Engineer: The target is a nucleotidyltransferase, with this sequence: MRSDTERLRDILEAIENIEKYTKQGKQRFEQDELVYTWIVYHLQIIGEASSAMSKTFMENHLEIPWRDMIDFRNILVHEYFQIDSRIIWKVVTEELPNLKKMVLEILKKLHD

The starting binder is a 66-residue minibinder: QSEEEEKVKKAREYLAAFYERLRKKAEEEEEDGASEDEVVEEVLKEFSFAELVRLAKAKIILRKNQ

In silico complex, binder last:
Amino acid sequence: MRSDTERLRDILEAIENIEKYTKQGKQRFEQDELVYTWIVYHLQIIGEASSAMSKTFMENHLEIPWRDMIDFRNILVHEYFQIDSRIIWKVVTEELPNLKKMVLEILKKLHD
Amino acid sequence: QSEEEEKVKKAREYLAAFYERLRKKAEEEEEDGASEDEVVEEVLKEFSFAELVRLAKAKIILRKNQ
């Protein structure tokens, strides 16, 4: 059984895995199906970890957009090939850095 | 019941508002050469995560009902 802290680390790792390819630019994302699939896969991991987080933990960390990440994952699972890739790119380049910062702050506090 | 019809109506209203924002941004361009994609990206910078999720849902709802 994974703890809330372990699920936070899963989110961080997924963000870092996405960053490996967002650093390579928008054209690579748009032109390389493997890069696109890798990014979408890890976005789904983020949403699944968010969905599995305890209610109490989420209520104690309202700065994290839990519902948005869960809802985005649900779109990706059902509409993978129909979602506007410009929306995905906006999320990974502008929303995920903010999420990463908040996750790191929480993990720092949980270090004991 | 018209729950599905209400979803389509709300999606149309949301997308109409989105396309109006695109039109206004395109008119605000002071330099020639901005592509449609560049205008879209500029407008999307103004969107929160929740708004991006709502936009994605609205586009999918309308696509499935056309």
């Amino acid at each position: 059984m994974r703890s809330d802290t372990e699920r936070l680390r899963d989110i961080l790792e997924a963000i870092e895995n996405i960053e490996k390819y967002t650093k390579q630019g928008k054209q690579r994302f748009e032109q390389d199906e493997l890069v696109y699939t890798w990014i979408v896969y890890h976005l789904q991991i983020i949403g699944e970890a968010s969905s599995a987080m305890s209610k109490t933990f989420m209520e104690n960390h309202l700065e994290i957009p839990w519902r948005d990440m869960i809802d985005f994952r649900n779109i990706l699972v059902h509409e993978y090939f129909q979602i506007d890739s410009r929306i995905i790119w906006k999320v990974v380049t502008e929303e995920l850095p903010n999420l990463k910062k908040m996750v790191l702050e929480i993990l720092k506090k949980l270090h004991d | 019941q018209s729950e599905e019809e209400e979803k389509v109506k709300k999606a149309r209203e949301y997308l109409a508002a989105f396309y109006e924002r695109l039109r206004k941004k395109a008119e605000e361009e002071e330099e020639d050469g901005a592509s449609e994609d560049e205008v879209v990206e500029e407008v999307l910078k103004e969107f929160s995560f929740a708004e991006l999720v709502r936009l994605a849902k609205a586009k999918i709802i309308l696509r499935k009902n056309q």

Where does it sit?

Analyst: Its second and third helices, with their connecting loop, cover a mostly helical site. There the target offers hydrophobic M69, F72, I75, I87 and V91 among charged residues such as D71, E79, D84, R86 and K90. Every structure and binding outcome here is computed rather than measured.

Engineer: Would the binder mutations K45E and L52Q tighten or loosen its grip?

Analyst: Loosen it greatly, by prediction, leaving no reliable pose. K45, in the second helix, only grazes the target's K90 and E94, while L52, in the third, rests on its I87 and K90. Placing an acid near E94 or losing leucine's packing could be responsible.

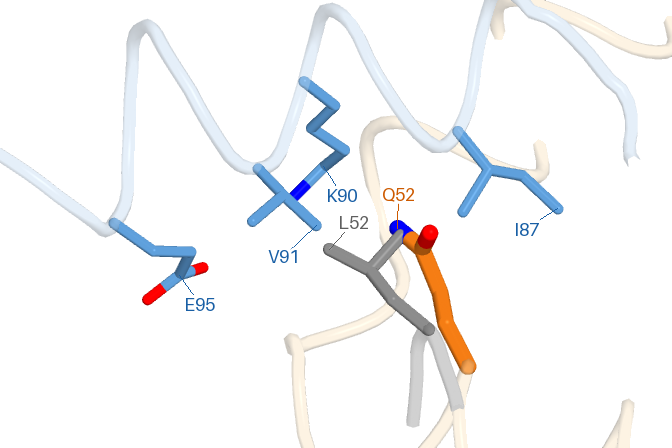
L52Q near target I87, K90, V91 and E95, with the old side chain gray, the new orange and target residues blue. Throughout, dashed lines are the polar contacts of just the one model drawn; the description keeps to bonds found in a majority of the models.

Engineer: Suppose the third helix carries L55Y and K59V. Is it a poorer binder?

Analyst: Yes, predicted poorer, and its placement becomes uncertain. L55 packs against the target's I87, and K59 forms a salt bridge with its D84. Valine cannot keep that bridge, and tyrosine may be too bulky.

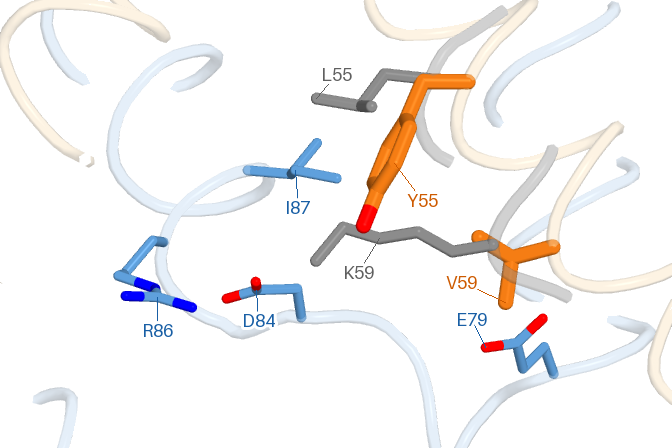
L55Y and K59V near target E79, D84, R86 and I87.

Engineer: Consider V39I with L52T. Do they raise, lower or preserve binding?

Analyst: They raise predicted binding greatly, and this mutant becomes the working design. Position 39, in the second helix, has no stable target contact either way. T52 gives up leucine's contact with the target's I87 but hydrogen-bonds to K90 while still packing against it, and binder A56 now reaches I87. Threonine's hydroxyl is a plausible contributor, though the mutations aren't separated.

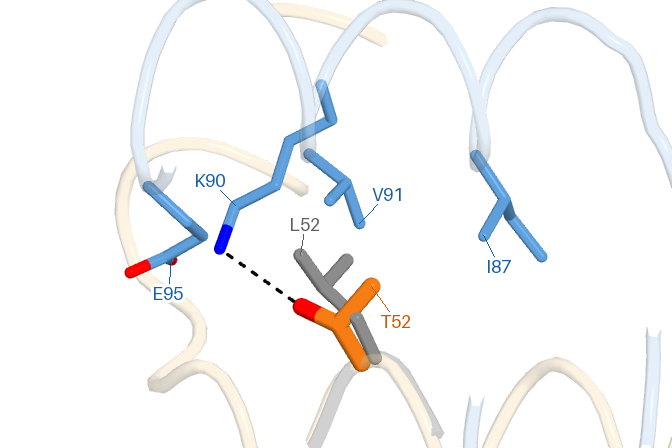
L52T near target I87, K90, V91 and E95.

Engineer: Claim: adding V40L, F49D and A50T improves binding. Agree?

Analyst: Disagree; predicted binding is far worse, with no dependable pose. V40 leans on the target's R86, and A50 skims its D68. F49, early in the third helix, covers target P65, D68, M69, F72, V91 and E95. Aspartate there would remove a broad nonpolar surface and bring negative charge between two acids.

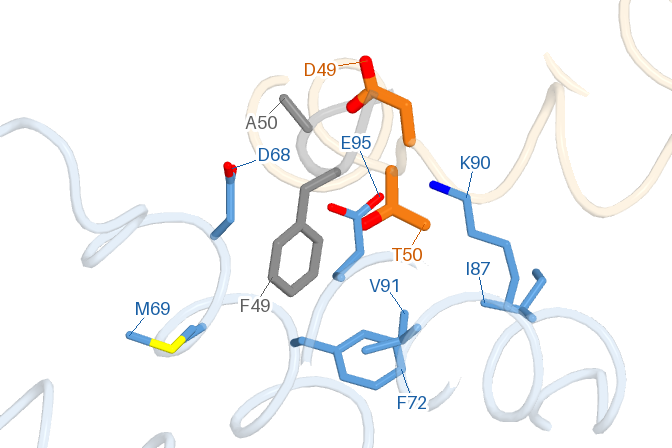
F49D and A50T, overlaid on the working design's pose, near target D68, M69, F72, I87, K90, V91 and E95.

Engineer: Would K45W and K64R strengthen or weaken the hold?

Analyst: Weaken it, the prediction says. W45 keeps lysine's packing against the target's E94 and adds a hydrogen bond, while R64 retains the salt bridge to its E79. These contacts don't explain the decline.

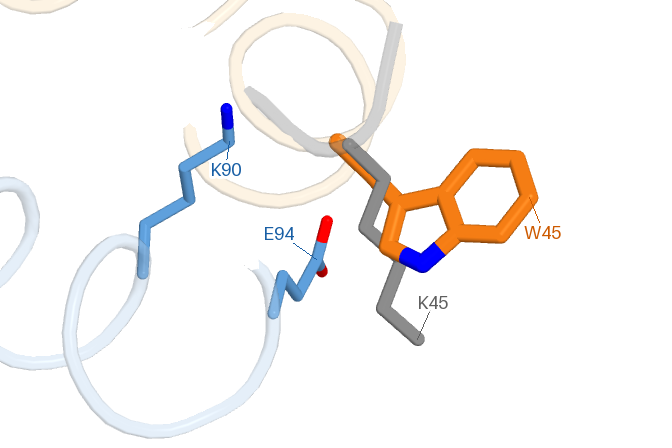
K45W near target K90 and E94.

Engineer: Suppose we add D37N, F47M and I60T. Does binding suffer?

Analyst: No, it is predicted to improve, so all three carry forward. In the second helix, N37 trades a salt bridge with the target's R86 for a hydrogen bond and removes a negative charge near its E30. Loop residue 47 keeps its backbone hydrogen bond to target K90. In the third helix, T60 adds a hydrogen bond to target E79, and R63 gains a salt bridge there while releasing the backbone of Q82. Better pairing with E79 may help, but no single mutation can take credit.

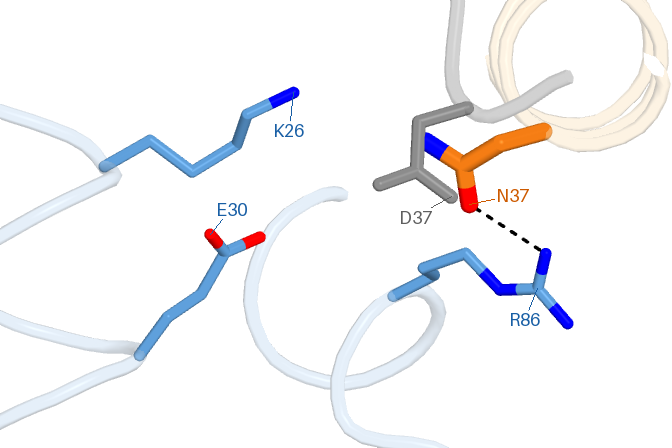
D37N near target K26, E30 and R86.

Engineer: Consider E41Y, A50N and T52W. What happens to binding?

Analyst: It is predicted to fall sharply, and no convincing pose emerges. Tyrosine cannot preserve E41's salt bridge to the target's K26, and tryptophan replaces the compact threonine bonded to its K90, possibly crowding the site. A50 has little contact to lose.

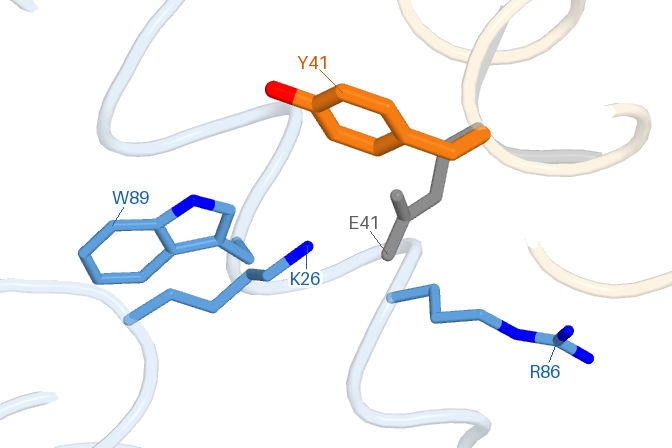
E41Y, overlaid on the working design's pose, near target K26, R86 and W89.

Engineer: Claim: K10E, A17R and L62V make a better binder. Agree?

Analyst: Agree, it is predicted to bind better, and becomes the working design. Positions 10 and 17, in the first helix, and 62, in the third, make no lasting target contact before or after. Binder K64 regains a salt bridge to the target's E79, while T60 and R63 lose hydrogen bonds to E79 and Q82, respectively. Any benefit seems indirect.

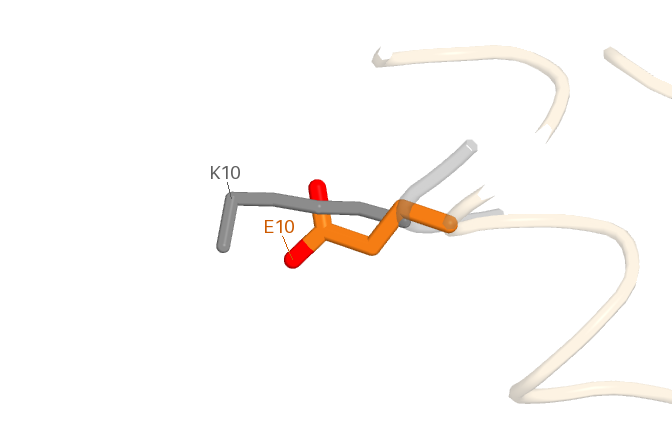
K10E, with no target residue close enough to draw.

Engineer: Would K45M, F49I and R63V tighten or loosen the grip?

Analyst: Loosen it considerably, as modelled. M45 still packs against the target's E94, but I49 misses its P65 and V91, and V63 forfeits the E79 salt bridge. The backbone hydrogen bond to target K90 from binder S48 gives way to one from L44. Shorter side chains at 49 and 63 probably leave both ends of the helix less secure.

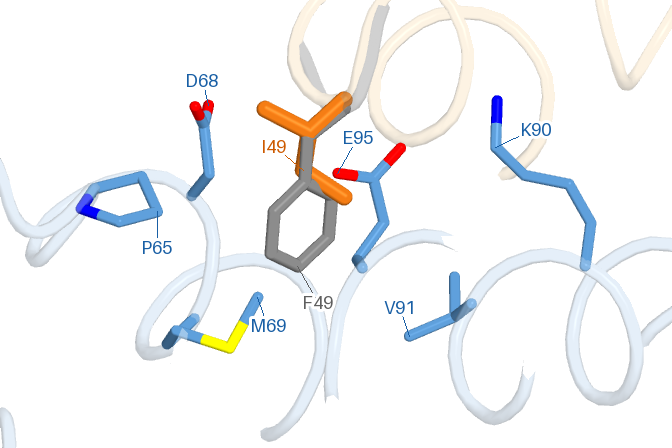
F49I near target P65, D68, M69, K90, V91 and E95.

Engineer: Suppose R17A and N37D restore two original residues. Is the binder poorer?

Analyst: No, it is predicted to be about as good, and the working design stays. Position 17 remains out of contact, while D37 turns the hydrogen bond with the target's R86 back into a salt bridge. Unless their effects cancel, neither position seems central to the earlier gains.

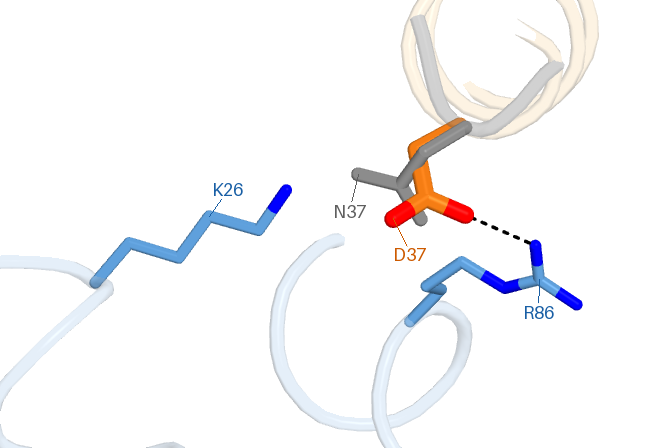
N37D near target K26 and R86.

Engineer: Consider M47Y, F49L and K59N. Does binding rise, fall or hold?

Analyst: It falls in the prediction. Y47 keeps the backbone bond to the target's K90, but binder S48 and T52 lose their bonds to it as L44 gains one. L49 no longer reaches target M69, and N59 loses both the D84 salt bridge and packing against I87. Lysine likely suits 59 by offering a charged tip on a long nonpolar stem.

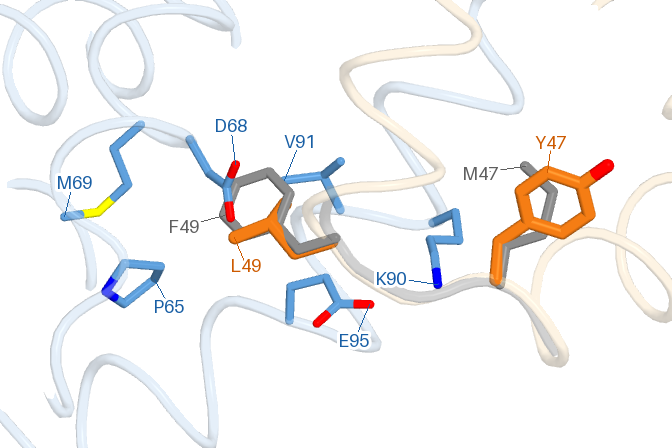
F49L and M47Y near target P65, D68, M69, K90, V91 and E95.

Engineer: Claim: M47Q, F49K and V53L beat the working design. Agree?

Analyst: Disagree; the mutant is predicted to bind far worse and has no trustworthy pose. M47 bonds through its backbone, which glutamine could also do. Lysine at 49 would put charge against the target's M69 and V91, and leucine enlarges a third-helix residue seated on its D68, D71 and F72. Either could disrupt packing.

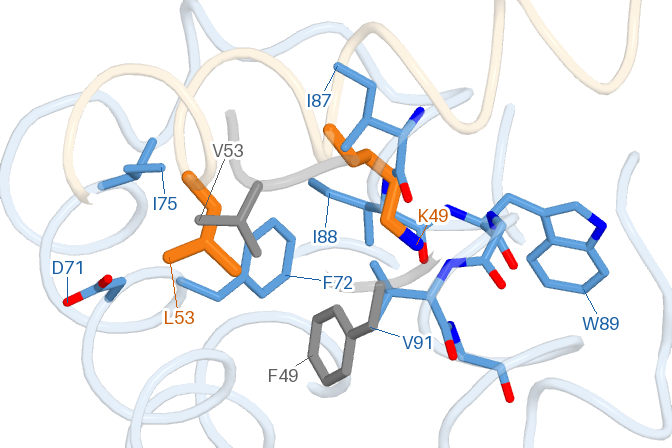
F49K and V53L, overlaid on the working design's pose, near target D71, F72, I75 and I87 through V92.

Engineer: Would S48I, L55Q and K64E firm up or slacken the grip?

Analyst: Slacken it greatly, by prediction, with the pose unresolved. Branched isoleucine might distort the loop where S48's backbone bonds to the target's K90. Glutamine makes the contact with its I87 polar, and glutamate would face its E79 with a like charge.

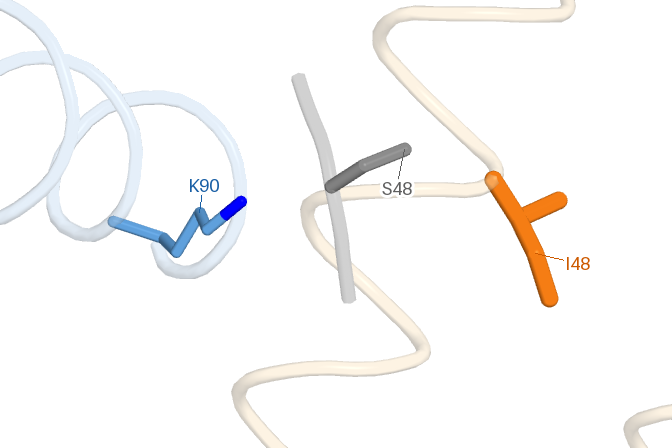
S48I, overlaid on the working design's pose, near target K90.

Engineer: Suppose F49I, K57H and R63A are present. Is binding weaker?

Analyst: Yes, predicted much weaker. I49 again misses the target's V91. Midway along the third helix, K57 packs against target D71 and I75 and forms a salt bridge with D71, whereas histidine only brushes I75. A63 cannot bridge to target E79. The lost packing and charge pairs probably add up.

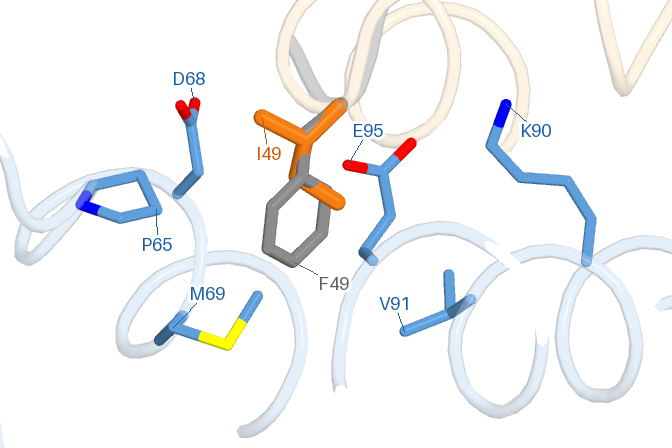
F49I near target P65, D68, M69, K90, V91 and E95.

Engineer: Consider V53L with K64Y. Do they raise, lower or preserve binding?

Analyst: They lower predicted binding. L53 keeps the target's D68 and F72 but exchanges D71 for I75, while binder A56 and K59 lose contact with its I87, perhaps displaced by the extra bulk. Y64 gives up the salt bridge to target E79, although T60 regains a hydrogen bond there.

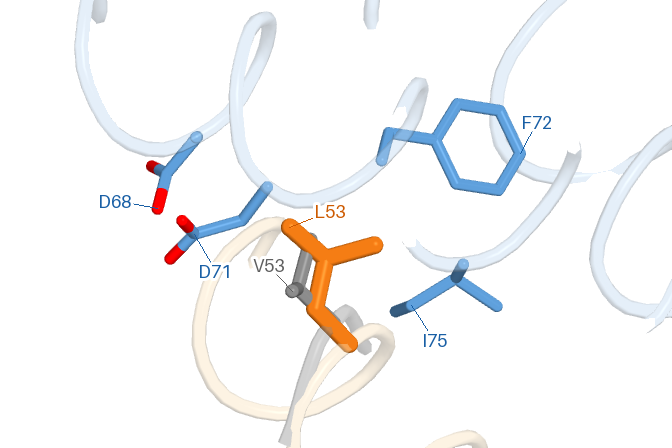
V53L near target D68, D71, F72 and I75.

Engineer: Claim: L44R, F49L and K59E improve on the working design. Agree?

Analyst: Disagree; predicted binding is far worse, without a settled pose. L44, in the second helix, lies against the target's R86, I87 and K90, so arginine would meet two positive charges. E59 would likely repel target D84, and leucine shrinks the contact surface at 49.

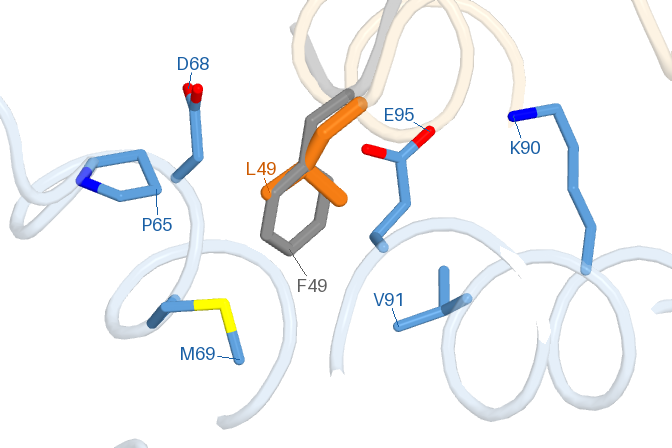
F49L near target P65, D68, M69, K90, V91 and E95.

Engineer: Would A11S, F49G and T60I tighten or loosen the hold?

Analyst: Loosen it drastically, the prediction says. Position 11 stays clear of the target, and I60 packs against its E79 as threonine does. G49 merely grazes target D68, K90 and E95, and binder V53, A56 and K59 each lose a packing contact. Removing the ring is the likeliest cause, and glycine can also destabilize a helix.

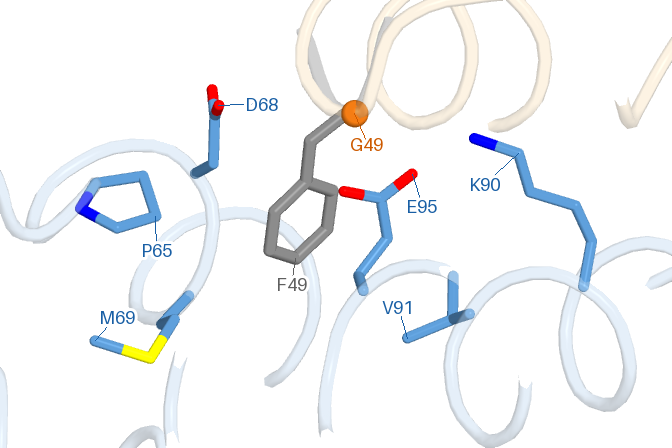
F49G near target P65, D68, M69, K90, V91 and E95.

Engineer: Suppose we introduce S48Q, T52K and V53R. Is the binder poorer?

Analyst: Yes, far poorer by prediction, with no credible pose. S48 and T52 both hydrogen-bond to the target's K90, which lysine at 52 could repel. Arginine at 53 might pair with target D68 or D71, but may not fit valine's space against F72.

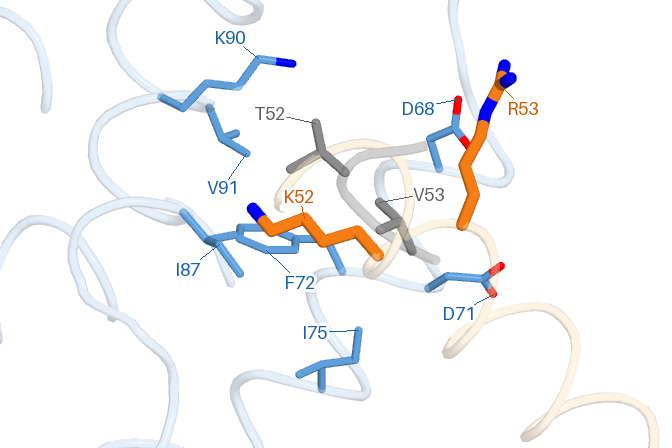
V53R and T52K, overlaid on the working design's pose, near target D68, D71, F72, I75, I87, K90 and V91.

Engineer: Which design is best overall?

Analyst: The one carrying K10E, A17R, D37N, V39I, F47M, L52T, I60T and L62V. It is predicted to bind far better than the start, with a confidently modelled interface.

Its sequence is: QSEEEEKVKEAREYLARFYERLRKKAEEEEEDGASENEIVEEVLKEMSFAETVRLAKAKTIVRKNQ

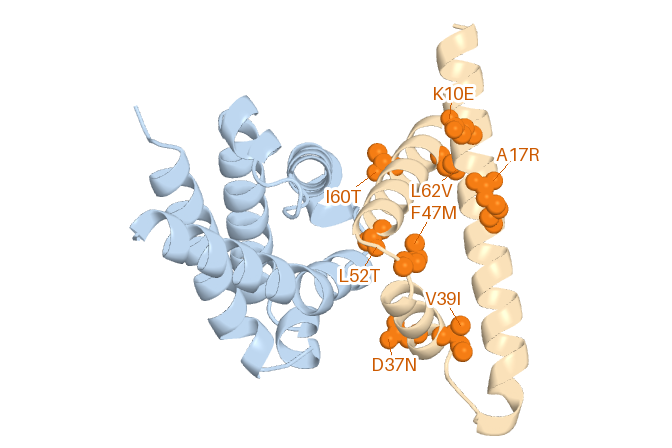
The final complex, with the target pale blue, the binder pale orange and side chains that differ from the start as orange spheres.

Engineer: What does this target want from a binder?

Analyst: The predictions favor phenylalanine at binder position 49, spanning the target's P65, D68, M69, V91 and E95. Every mutant replacing it fares worse, though each carries other mutations too. They also favor compact V53 against target F72, nonpolar L44, L55 and A56 around its I87, and hydrogen bonds to its K90 from T52 and the loop backbone at 47 and 48.

Around that core, they favor complementary charges: binder K57 with target D71, K59 with D84, R63 and K64 with E79, and E41 with K26. Either asparagine or aspartate at 37 appears to suit target R86. They argue against a smaller or charged residue at 49, extra bulk at 52 or 53, and like charges facing the target's D84, E79 or K90.